The surface that our binder covers is a sheet of strands rich in aromatic side chains, with loop residues at its edges and a few acidic groups among the rings. It belongs to a RICIN domain-containing protein from an unclassified Streptomyces, and the sequence here may be just one domain of it. Folds of this family often bind sugars. Everything I describe, structures and binding effects alike, is computed, and nothing has been measured.

Target sequence: MSGADVYAYALKNQNTNRCIDDSYGDGLHGVGCNGNAHQKFDFYHQSGDIWALRNQSTGRCIDDSYGDGLHGVGCNGNAHQQWEISYFSDGTSMFRNLSTNRCMDDSYGDGLHAVDCRYNNYQSFYFQ

The binder is a nanobody, numbered here simply from one end of the chain to the other.

Starting binder: EVQLVESGGGLVQAGGSLRLSCVASGINISKNPMAWYRQPPGNERDWVATILGEYTFYADSVKGRFTVSRDNAKNTLYLQMNSLEPEDTATYYCWDRRNRIWGQGTLVTVSS

Here is the predicted structure of the unmutated complex.
């Protein structure tokens, strides 16, 4: 995967106010926004409004599969790492996985995970 | 103070063209993810177009007719609107997705 098309955005969940974070110690999870590279993602265009998202600290891509769930793993270009962006009327965005058809979701009860797309603030993110 | 200021709206006949501008002050919008939205009279704001890096995406209703672009040197986002239709009548807003700032809007009225 060569240079990114868009650099260095955090994704902050509208429900929890937490940012998506990836580290080798804690894996991919929601945590207080801190501006560090663990919370910054580079966007690699795939097709349409579909992107791979690579963590600046770990170099891993956000991946969803039924077997492993939502997690960070080596970038491989597969549909498990392809995310379609949808836009809400309030200016926030939802991210749908092309392989699983699940959406990124964060809540205090269940943490950051992928679930059926429900178009609610648990699944809605600001770019930061 | 930080502002996004839209301009270029007005009354236009169906089939005509307009170019909207969104000038940023107090912030630099270079490389920011930006969008255009519109609010038809009496309705909710609808997404129109997004620019993310050098890639652009459009709502189906405007695809092929509208083009979003950016001039980083002028700190300005544009929306070129061609083949305008009465259903394009709305107040048009620019949106800086990174800084979460809306402009104040510019009214476009398309008459038949």
């Amino acid at each position: 995967m060569s240079g990114a098309d868009v650099y260095a955005y955090a994704l902050k969940n509208q429900n929890t106010n937490r940012c998506i974070d990836d580290s080798y110690g804690d894996g991919l999870h929601g945590v207080g926004c801190n501006g560090n590279a663990h919370q910054k993602f580079d966007f690699y265009h795939q097709s349409g409004d579909i992107w791979a998202l690579r963590n600046q600290s770990t170099g891993r891509c956000i991946d969803d599969s039924y077997g492993d769930g939502l997690h960070g793993v080596g970038c491989n270009g597969n549909a498990h790492q392809q995310w379609e962006i949808s836009y809400f009327s309030d200016g926030t965005s939802m991210f749908r996985n092309l392989s699983t058809n699940r959406c990124m979701d964060d809540s205090y009860g269940d943490g950051l995970h992928a679930v059926d797309c429900r178009y609610n603030n648990y699944q809605s993110f600001y770019f930061q | 103070e930080v502002q996004l200021v839209e301009s270029g709206g007005g009354l236009v006949q169906a089939g005509g063209s307009l170019r909207l501008s969104c000038v940023a002050s107090g912030i630099n919008i270079s490389k920011n993810p930006m969008a255009w939205y519109r609010q038809p009279p009496g309705n909710e704001r609808d997404w129109v177009a997004t620019i993310l890096g050098e890639y652009t995406f459009y709502a189906d209703s405007v695809k092929g007719r509208f083009t979003v672009s950016r001039d980083n040197a002028k700190n300005t986002l544009y929306l070129q609107m061609n083949s305008l239709e009465p259903e394009d009548t709305a107040t048009y807003y620019c949106w800086d997705r990174r800084n979460r700032i809306w402009g104040q809007g510019t009214l476009v009225t398309v008459s038949s």

On the target, the strands contribute Tyr7, Tyr9, Phe43, His45, Trp51, Tyr87, Tyr126 and Phe127, among others, while Gly48, Asp49, Ser89 and Asp90 sit in loops. The starting binder uses all three CDRs. In CDR1, Pro33 rests on Tyr9 and Phe127. In CDR2, Tyr55 and Phe57 both reach Trp51. In CDR3, Trp95 hydrogen-bonds to the backbone of Gly91, Arg97 meets Tyr87 and Phe127, and Arg100 lies against Tyr126. Framework residues Tyr37 and Trp47 add contacts at Phe88 and Tyr87. This design is our first reference.

We begin in CDR3 with R100K, which ranks lower than the reference in the predictions. The binder's Arg100 lies against target Tyr126, with the like charge of Lys12 close by. The lysine variant gives no pose we can trust, so its contacts are unknown. One inference is that lysine keeps the positive charge but offers a poorer surface to an aromatic ring. The reference stands.

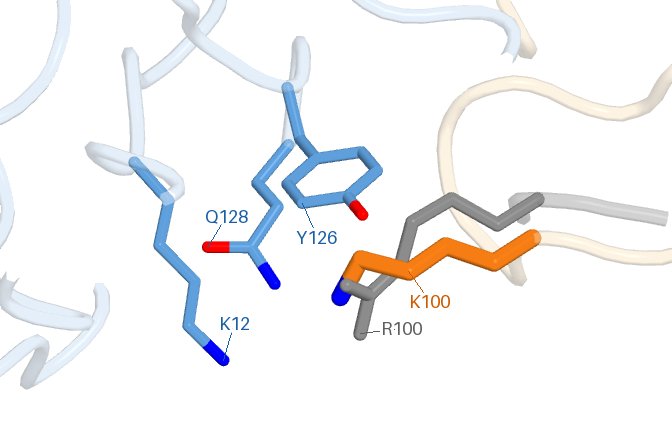
Close-up of R100K near target residues Lys12, Tyr126 and Gln128, with the old side chain in gray, the new one in orange and the target in blue. These views use one predicted model apiece and draw its polar contacts as dashes; the text follows the consensus of the predictions, so the two can differ.

In CDR2, the variant Y55L is predicted to destabilize the complex. Tyr55 of the reference sits against two target rings, His45 and Trp51. Leucine is greasy but not aromatic, and losing the ring probably matters here, although the model of the variant is too uncertain to show what replaces those contacts. We keep the tyrosine.

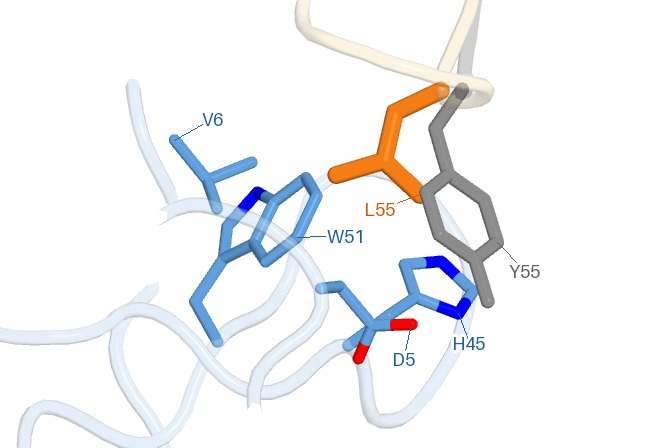
Close-up of Y55L, laid onto the earlier design's pose, with target residues Asp5, Val6, His45 and Trp51.

The next variant joins a CDR1 replacement to a CDR3 one, P33I/W95L, and it scores above the reference. Ile33 keeps the contacts with Tyr9 and Phe127, adds Val6, and gains a hydrogen bond from its own backbone to Tyr9. Leu95 gives up the tryptophan's hydrogen bond to Gly91 and only grazes that residue. Nearby, Arg97 now bonds to the backbone of Gly91, and Arg98 to the backbones of Tyr7 and Ala8. Extra greasy contact at position 33 may help, but the pair cannot be split. This variant becomes the reference.

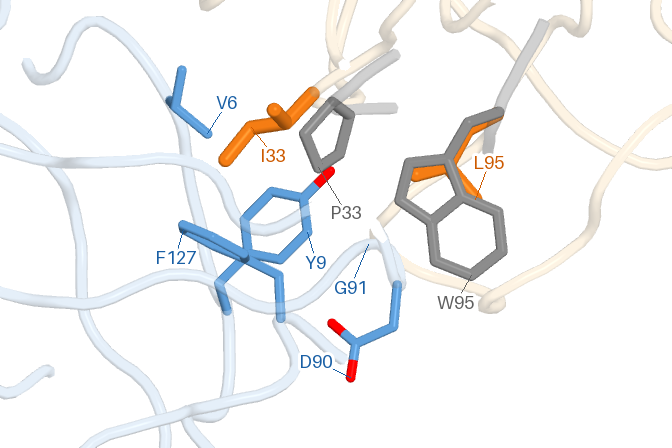
Close-up of P33I/W95L with target residues Val6, Tyr9, Asp90, Gly91 and Phe127.

Staying in CDR3, L95F/R98K is computed to be unfavorable. In the reference, Leu95 has little contact with the target, whereas the Arg98 side chain bonds to the backbones of Tyr7 and Ala8 and lies on Tyr9. The variant has no dependable pose. Lysine may be a poorer stand-in for arginine's several contacts, but the phenylalanine could equally be at fault. The reference is unchanged.

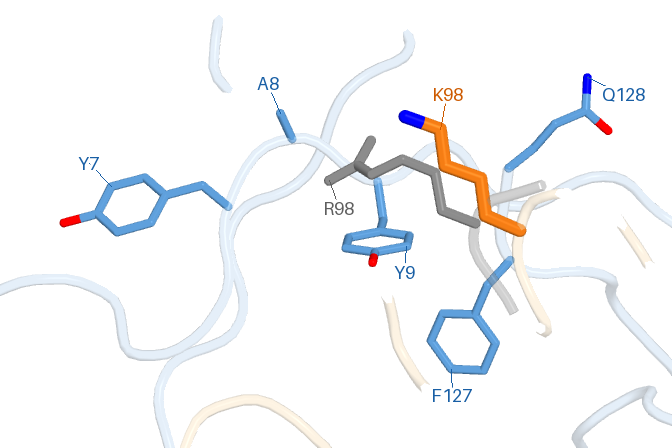
Close-up of R98K with target residues Tyr7, Ala8, Tyr9, Phe127 and Gln128.

Back at position 100, the replacement R100V has a strongly negative predicted effect. Arg100 still covers Tyr126 in the reference. Valine removes the charge beside Lys12, which might sound helpful, but it also removes most of the side chain's reach. Losing that coverage of the ring is the likelier reason, though the variant's pose is again unreliable. Arginine stays.

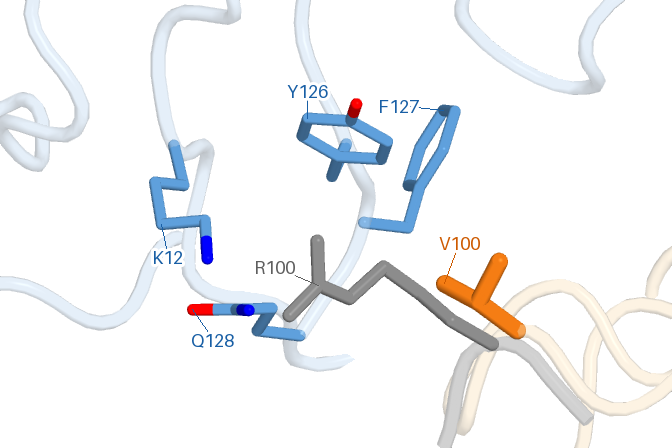
Close-up of R100V with target residues Lys12, Tyr126, Phe127 and Gln128.

Now the neighboring CDR3 arginine, in the variant R97Q, which is predicted to stabilize the complex by a large margin. Arg97 touches Tyr87 and Phe127 and hydrogen-bonds to Ser93 and to the backbone of Gly91. Gln97 keeps the Gly91 bond and the Phe127 contact but drops Tyr87 and Ser93, while the binder's Tyr37 gains contact with Gly91. On contacts alone, this looks like a loss. Perhaps a smaller, neutral side chain sits more easily among these rings, but the contacts do not prove it. Gln97 enters the reference.

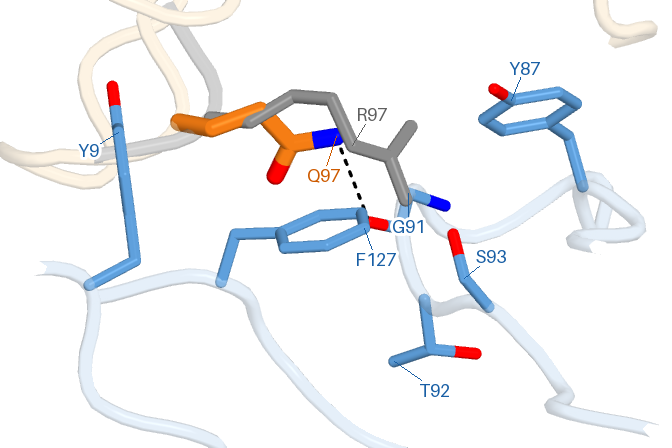
Close-up of R97Q with target residues Tyr9, Tyr87, Gly91, Thr92, Ser93 and Phe127.

Y55R/R98L changes CDR2 and CDR3 together, and it ranks far lower than the reference. Tyr55 now touches Asp5 as well as His45 and Trp51, and Arg98 holds the backbones of Tyr7 and Ala8 while lying on Tyr9. Arginine at 55 could in principle suit Asp5, but it gives up the tyrosine ring, and leucine at 98 cannot make side-chain hydrogen bonds. Either loss could account for the result, and no trustworthy pose separates them. Both original residues remain.

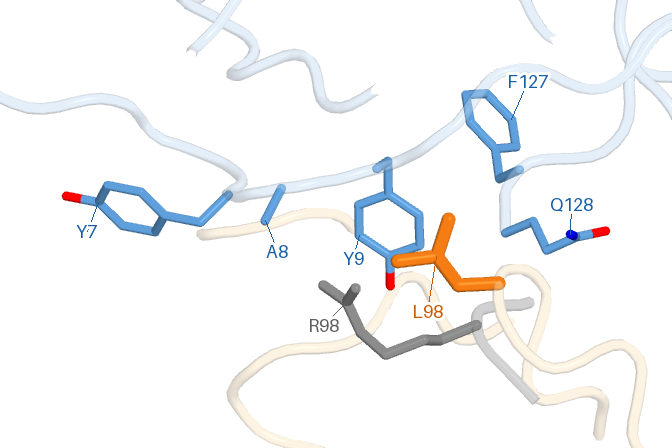
Close-up of R98L, laid onto the earlier design's pose, with target residues Tyr7, Ala8, Tyr9, Phe127 and Gln128.

The variant I33Q/F57M, in CDR1 and CDR2, is computed to be highly unfavorable. Gln33 keeps its backbone bond to Tyr9 and its contact with Phe127, but no longer lies against Val6 and Tyr9. Met57 touches Asp49 and Tyr87, where Phe57 met Gly48, Asp49 and Trp51. Tyr55 gains a hydrogen bond to Asp5 and Leu52 reaches Val6, yet Arg100 comes close to Lys12 again. A polar side chain at 33 is probably a poor match for its greasy surroundings, with the share due to position 57 unknown. The reference holds.

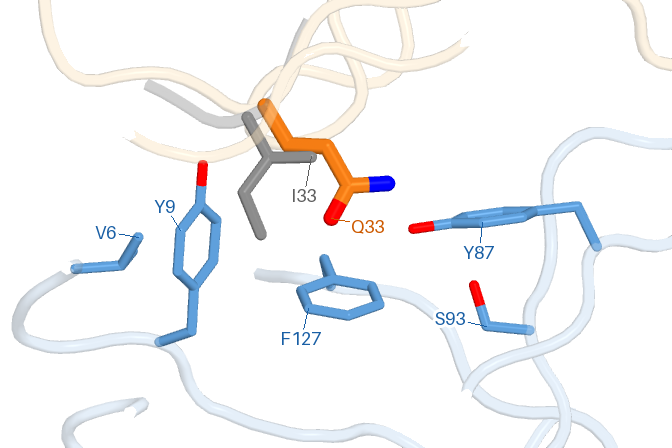
Close-up of I33Q with target residues Val6, Tyr9, Tyr87, Ser93 and Phe127.

N32M/F57R, again spanning CDR1 and CDR2, scores below the reference. Residue 32 hardly meets Tyr9 either way. Arg57 looks attractive on paper: it forms a salt bridge with Asp49, bonds to the backbone of Ile85 and touches Tyr87, while giving up Gly48 and Trp51. Even the closeness of the binder's Glu54 to the like-charged Asp5 disappears. The contacts therefore don't explain the result, and a new salt bridge is no guarantee of a better prediction. We carry neither replacement forward.

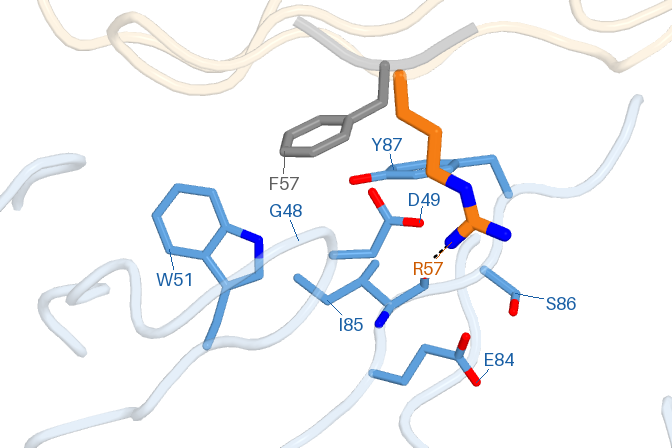
Close-up of F57R with target residues Gly48, Asp49, Trp51, Glu84, Ile85, Ser86 and Tyr87.

F57L/R100W, in CDR2 and CDR3, ranks higher than the reference. Leu57 keeps only Asp49 of the phenylalanine's contacts. Trp100 still covers Tyr126 and adds Gly91, while the framework residue Trp102 now touches Asp90. A broad aromatic side chain against Tyr126 is a plausible source of the gain, but the two replacements arrive together, so neither can claim it alone. Both enter the reference.

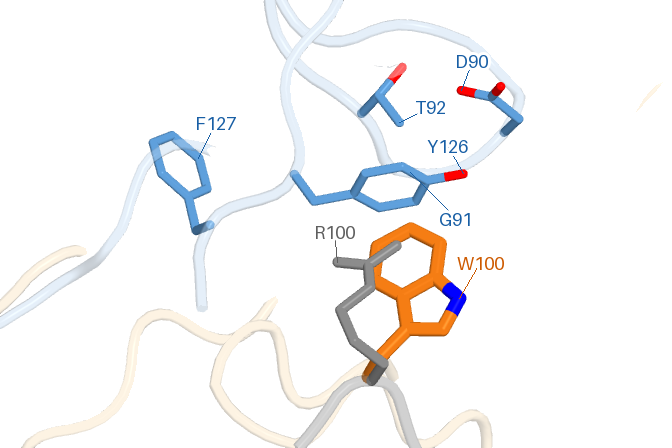
Close-up of R100W with target residues Asp90, Gly91, Thr92, Tyr126 and Phe127.

Two CDR2 positions change in T50Y/Y55I, and the predicted effect is strongly negative. Thr50 is a small residue against Tyr87, and Tyr55 meets Asp5, His45 and Trp51. The variant yields no reliable pose. Isoleucine lacks the ring at 55, and tyrosine at 50 may simply be too bulky, but we cannot tell which matters more. The reference keeps Thr50 and Tyr55.

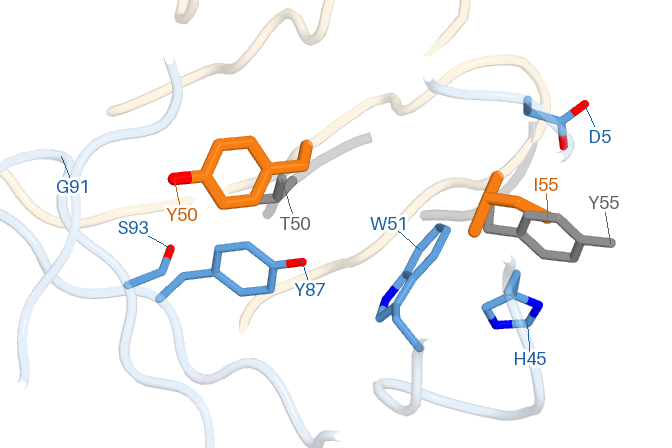
Close-up of T50Y/Y55I with target residues Asp5, His45, Trp51, Tyr87, Gly91 and Ser93.

With G53E/L95I, one replacement falls in CDR2 and one in CDR3, and the variant is predicted to destabilize the complex severely. Gly53 lightly touches Asp5 and Val6, and Leu95 just meets Gly91. Glutamate would put a negative charge near Asp5, a likely source of repulsion. That remains a guess, since the modelled pose is not dependable and the isoleucine came along too. The reference stays as it is.

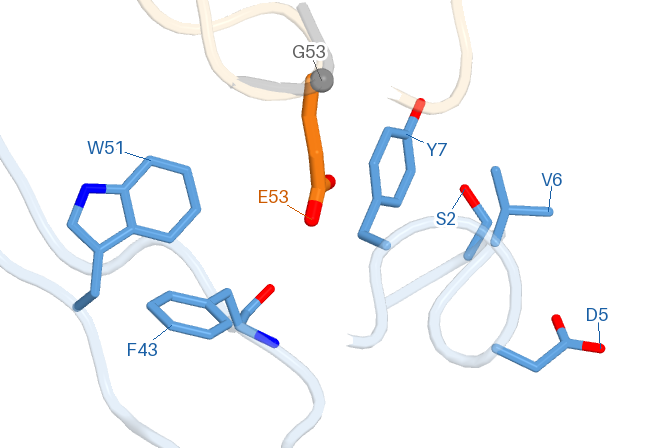
Close-up of G53E with target residues Ser2, Asp5, Val6, Tyr7, Phe43 and Trp51.

Y55L returns, this time on the updated reference, and it scores far below it. Tyr55 now spans Asp5, His45 and Trp51, so there is more to lose than in the starting design. As before, leucine supplies bulk without a ring or a hydroxyl, which probably suits these neighbors less well. The pose is too uncertain to show more. Tyrosine remains.

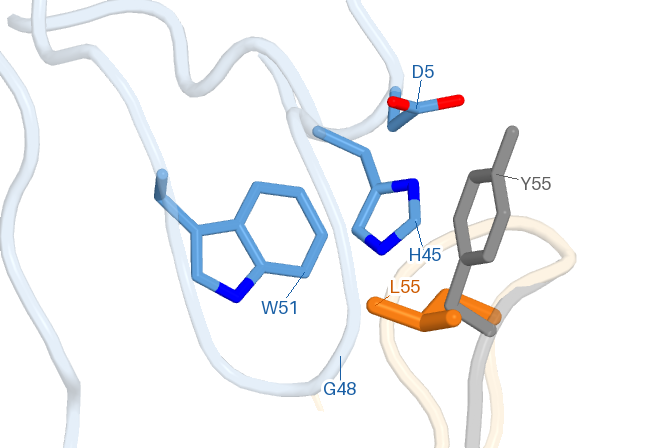
Close-up of Y55L on the updated reference with target residues Asp5, His45, Gly48 and Trp51.

The variant L52T/R98K, in CDR2 and CDR3, also ranks far lower than the reference. Here the pose can be read. Lys98 keeps its bond to the backbone of Ala8 and its place on Tyr9, but loses the backbones of Tyr7 and Gln128 that Arg98 also holds. Thr52 touches Trp51 and Val6, and Leu57 gains Tyr87. The lost hydrogen bonds fit the drop, though the smaller, more polar threonine may share the blame. Neither replacement is kept.

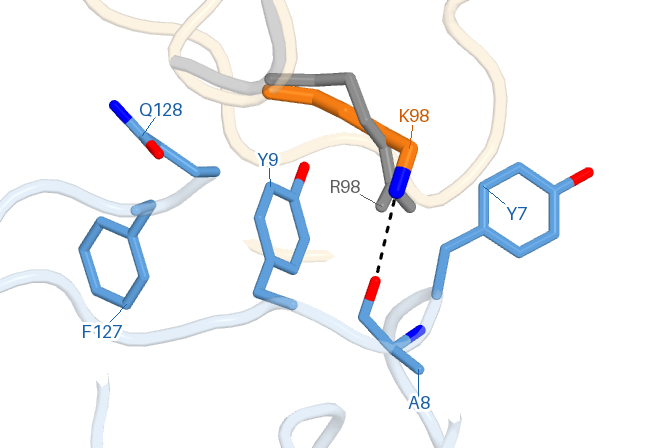
Close-up of R98K on the updated reference with target residues Tyr7, Ala8, Tyr9, Phe127 and Gln128.

I33S/L52I, in CDR1 and CDR2, is computed to be very unfavorable. Ser33 retains the backbone bond to Tyr9 but loses its side-chain contacts with Val6, Tyr9 and Phe127. Ile52 keeps Trp51 and adds Val6, Tyr55 bonds to Asp5, and Trp100 reaches Thr92. Those gains evidently don't compensate. The small, polar serine is the more likely culprit, although the variant doesn't isolate it. Ile33 and Leu52 stay.

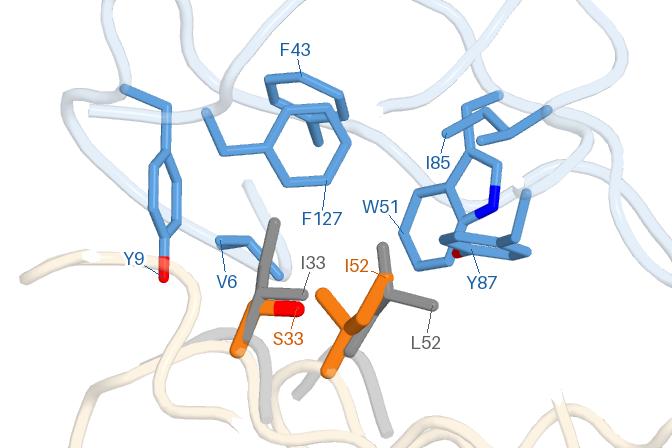
Close-up of I33S/L52I with target residues Val6, Tyr9, Phe43, Trp51, Ile85, Tyr87 and Phe127.

Y55S, a single CDR2 replacement, has a strongly negative predicted effect. Serine makes new hydrogen bonds, to Asp49 and to the backbone of Gly48, but the contacts with Asp5, His45 and Trp51 vanish. The whole pose shifts: Tyr37 lets go of Phe88 and Ser89, and Gln97 loses its bond to Gly91. Serine is probably too small to fill the tyrosine's place. The reference keeps its tyrosine.

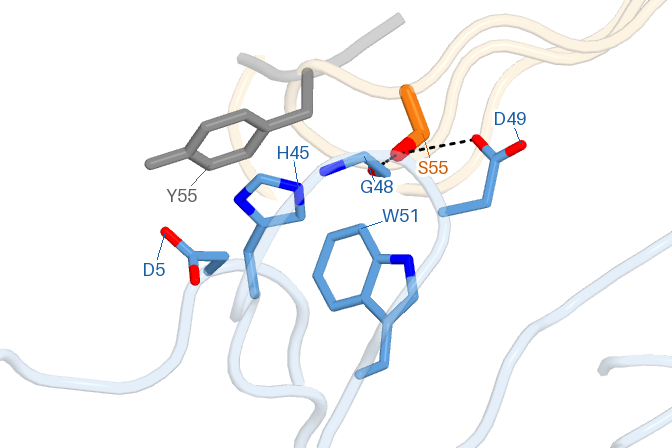
Close-up of Y55S with target residues Asp5, His45, Gly48, Asp49 and Trp51.

In L52M, also in CDR2, the predicted effect is neutral, level with the reference. Leu52 touches Trp51, while Met52 touches Trp51, Val6, Phe43 and Ile85. Both side chains are greasy and similar in size, which fits the tie, and the wider contact brings no predicted gain. Leucine is retained.

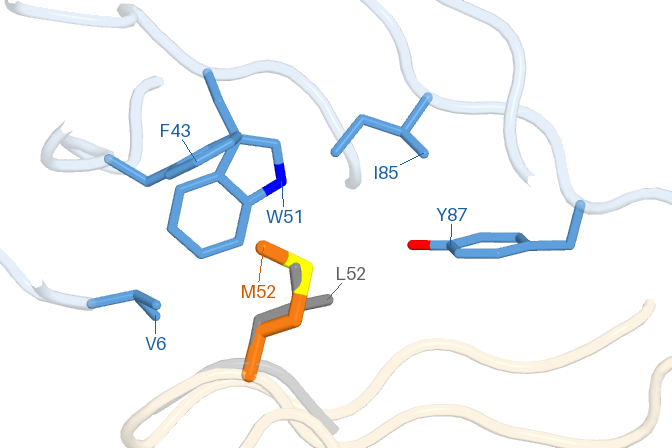
Close-up of L52M with target residues Val6, Phe43, Trp51, Ile85 and Tyr87.

So the best design overall is the reference we made with F57L/R100W, which also carries P33I, W95L and R97Q. It ranks far above the starting binder in the predictions, and its modelled interface is confident.

Final binder: EVQLVESGGGLVQAGGSLRLSCVASGINISKNIMAWYRQPPGNERDWVATILGEYTLYADSVKGRFTVSRDNAKNTLYLQMNSLEPEDTATYYCLDQRNWIWGQGTLVTVSS

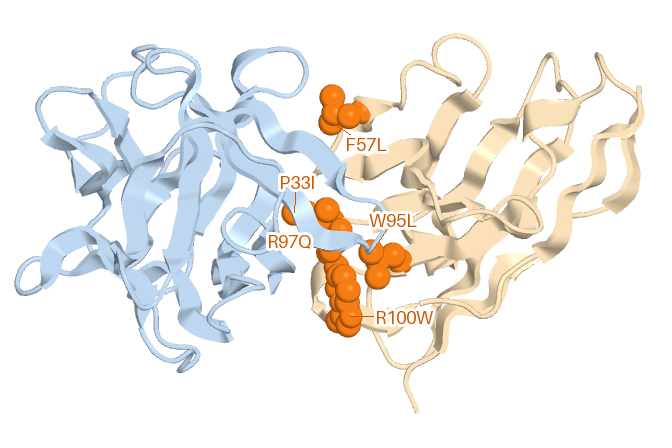
The whole final complex, with the target in pale blue, the binder in pale orange and the side chains that differ from the start as orange spheres.

What, then, does this target want from a binder? The predictions favor aromatic and greasy side chains over the strands, with a few well-placed hydrogen bonds to the target's backbone. The clearest position is 55, where tyrosine beside Asp5, His45 and Trp51 outranks every substitute tried, and leucine and serine fail there even as single replacements. Position 33 favors a greasy residue such as isoleucine near Val6, Tyr9 and Phe127, and both polar substitutes rank far lower, though always with a partner change. Position 52 accepts leucine or methionine equally.

In CDR3, position 97 favors neutral glutamine over arginine, the clearest single gain we see. Position 98 appears to need arginine for the backbones of Tyr7, Ala8 and Gln128, but each test there included a second replacement. Position 100 wants a side chain that covers Tyr126: lysine and valine rank below arginine, and tryptophan looks better still, with the caveat that it arrived alongside Leu57. At 57 itself, leucine is acceptable in that pairing, and Arg57's salt bridge with Asp49 comes with no predicted benefit.

What to avoid, on this evidence, is trimming Tyr55, placing polar groups at 33, or trading away Arg98. Treat added negative charge near Asp5 and extra bulk at 50 with caution, since neither was tested alone. And don't judge a variant by how many contacts it gains: Gln97 makes fewer than arginine and ranks far higher, while Met52 makes more than leucine and only draws level.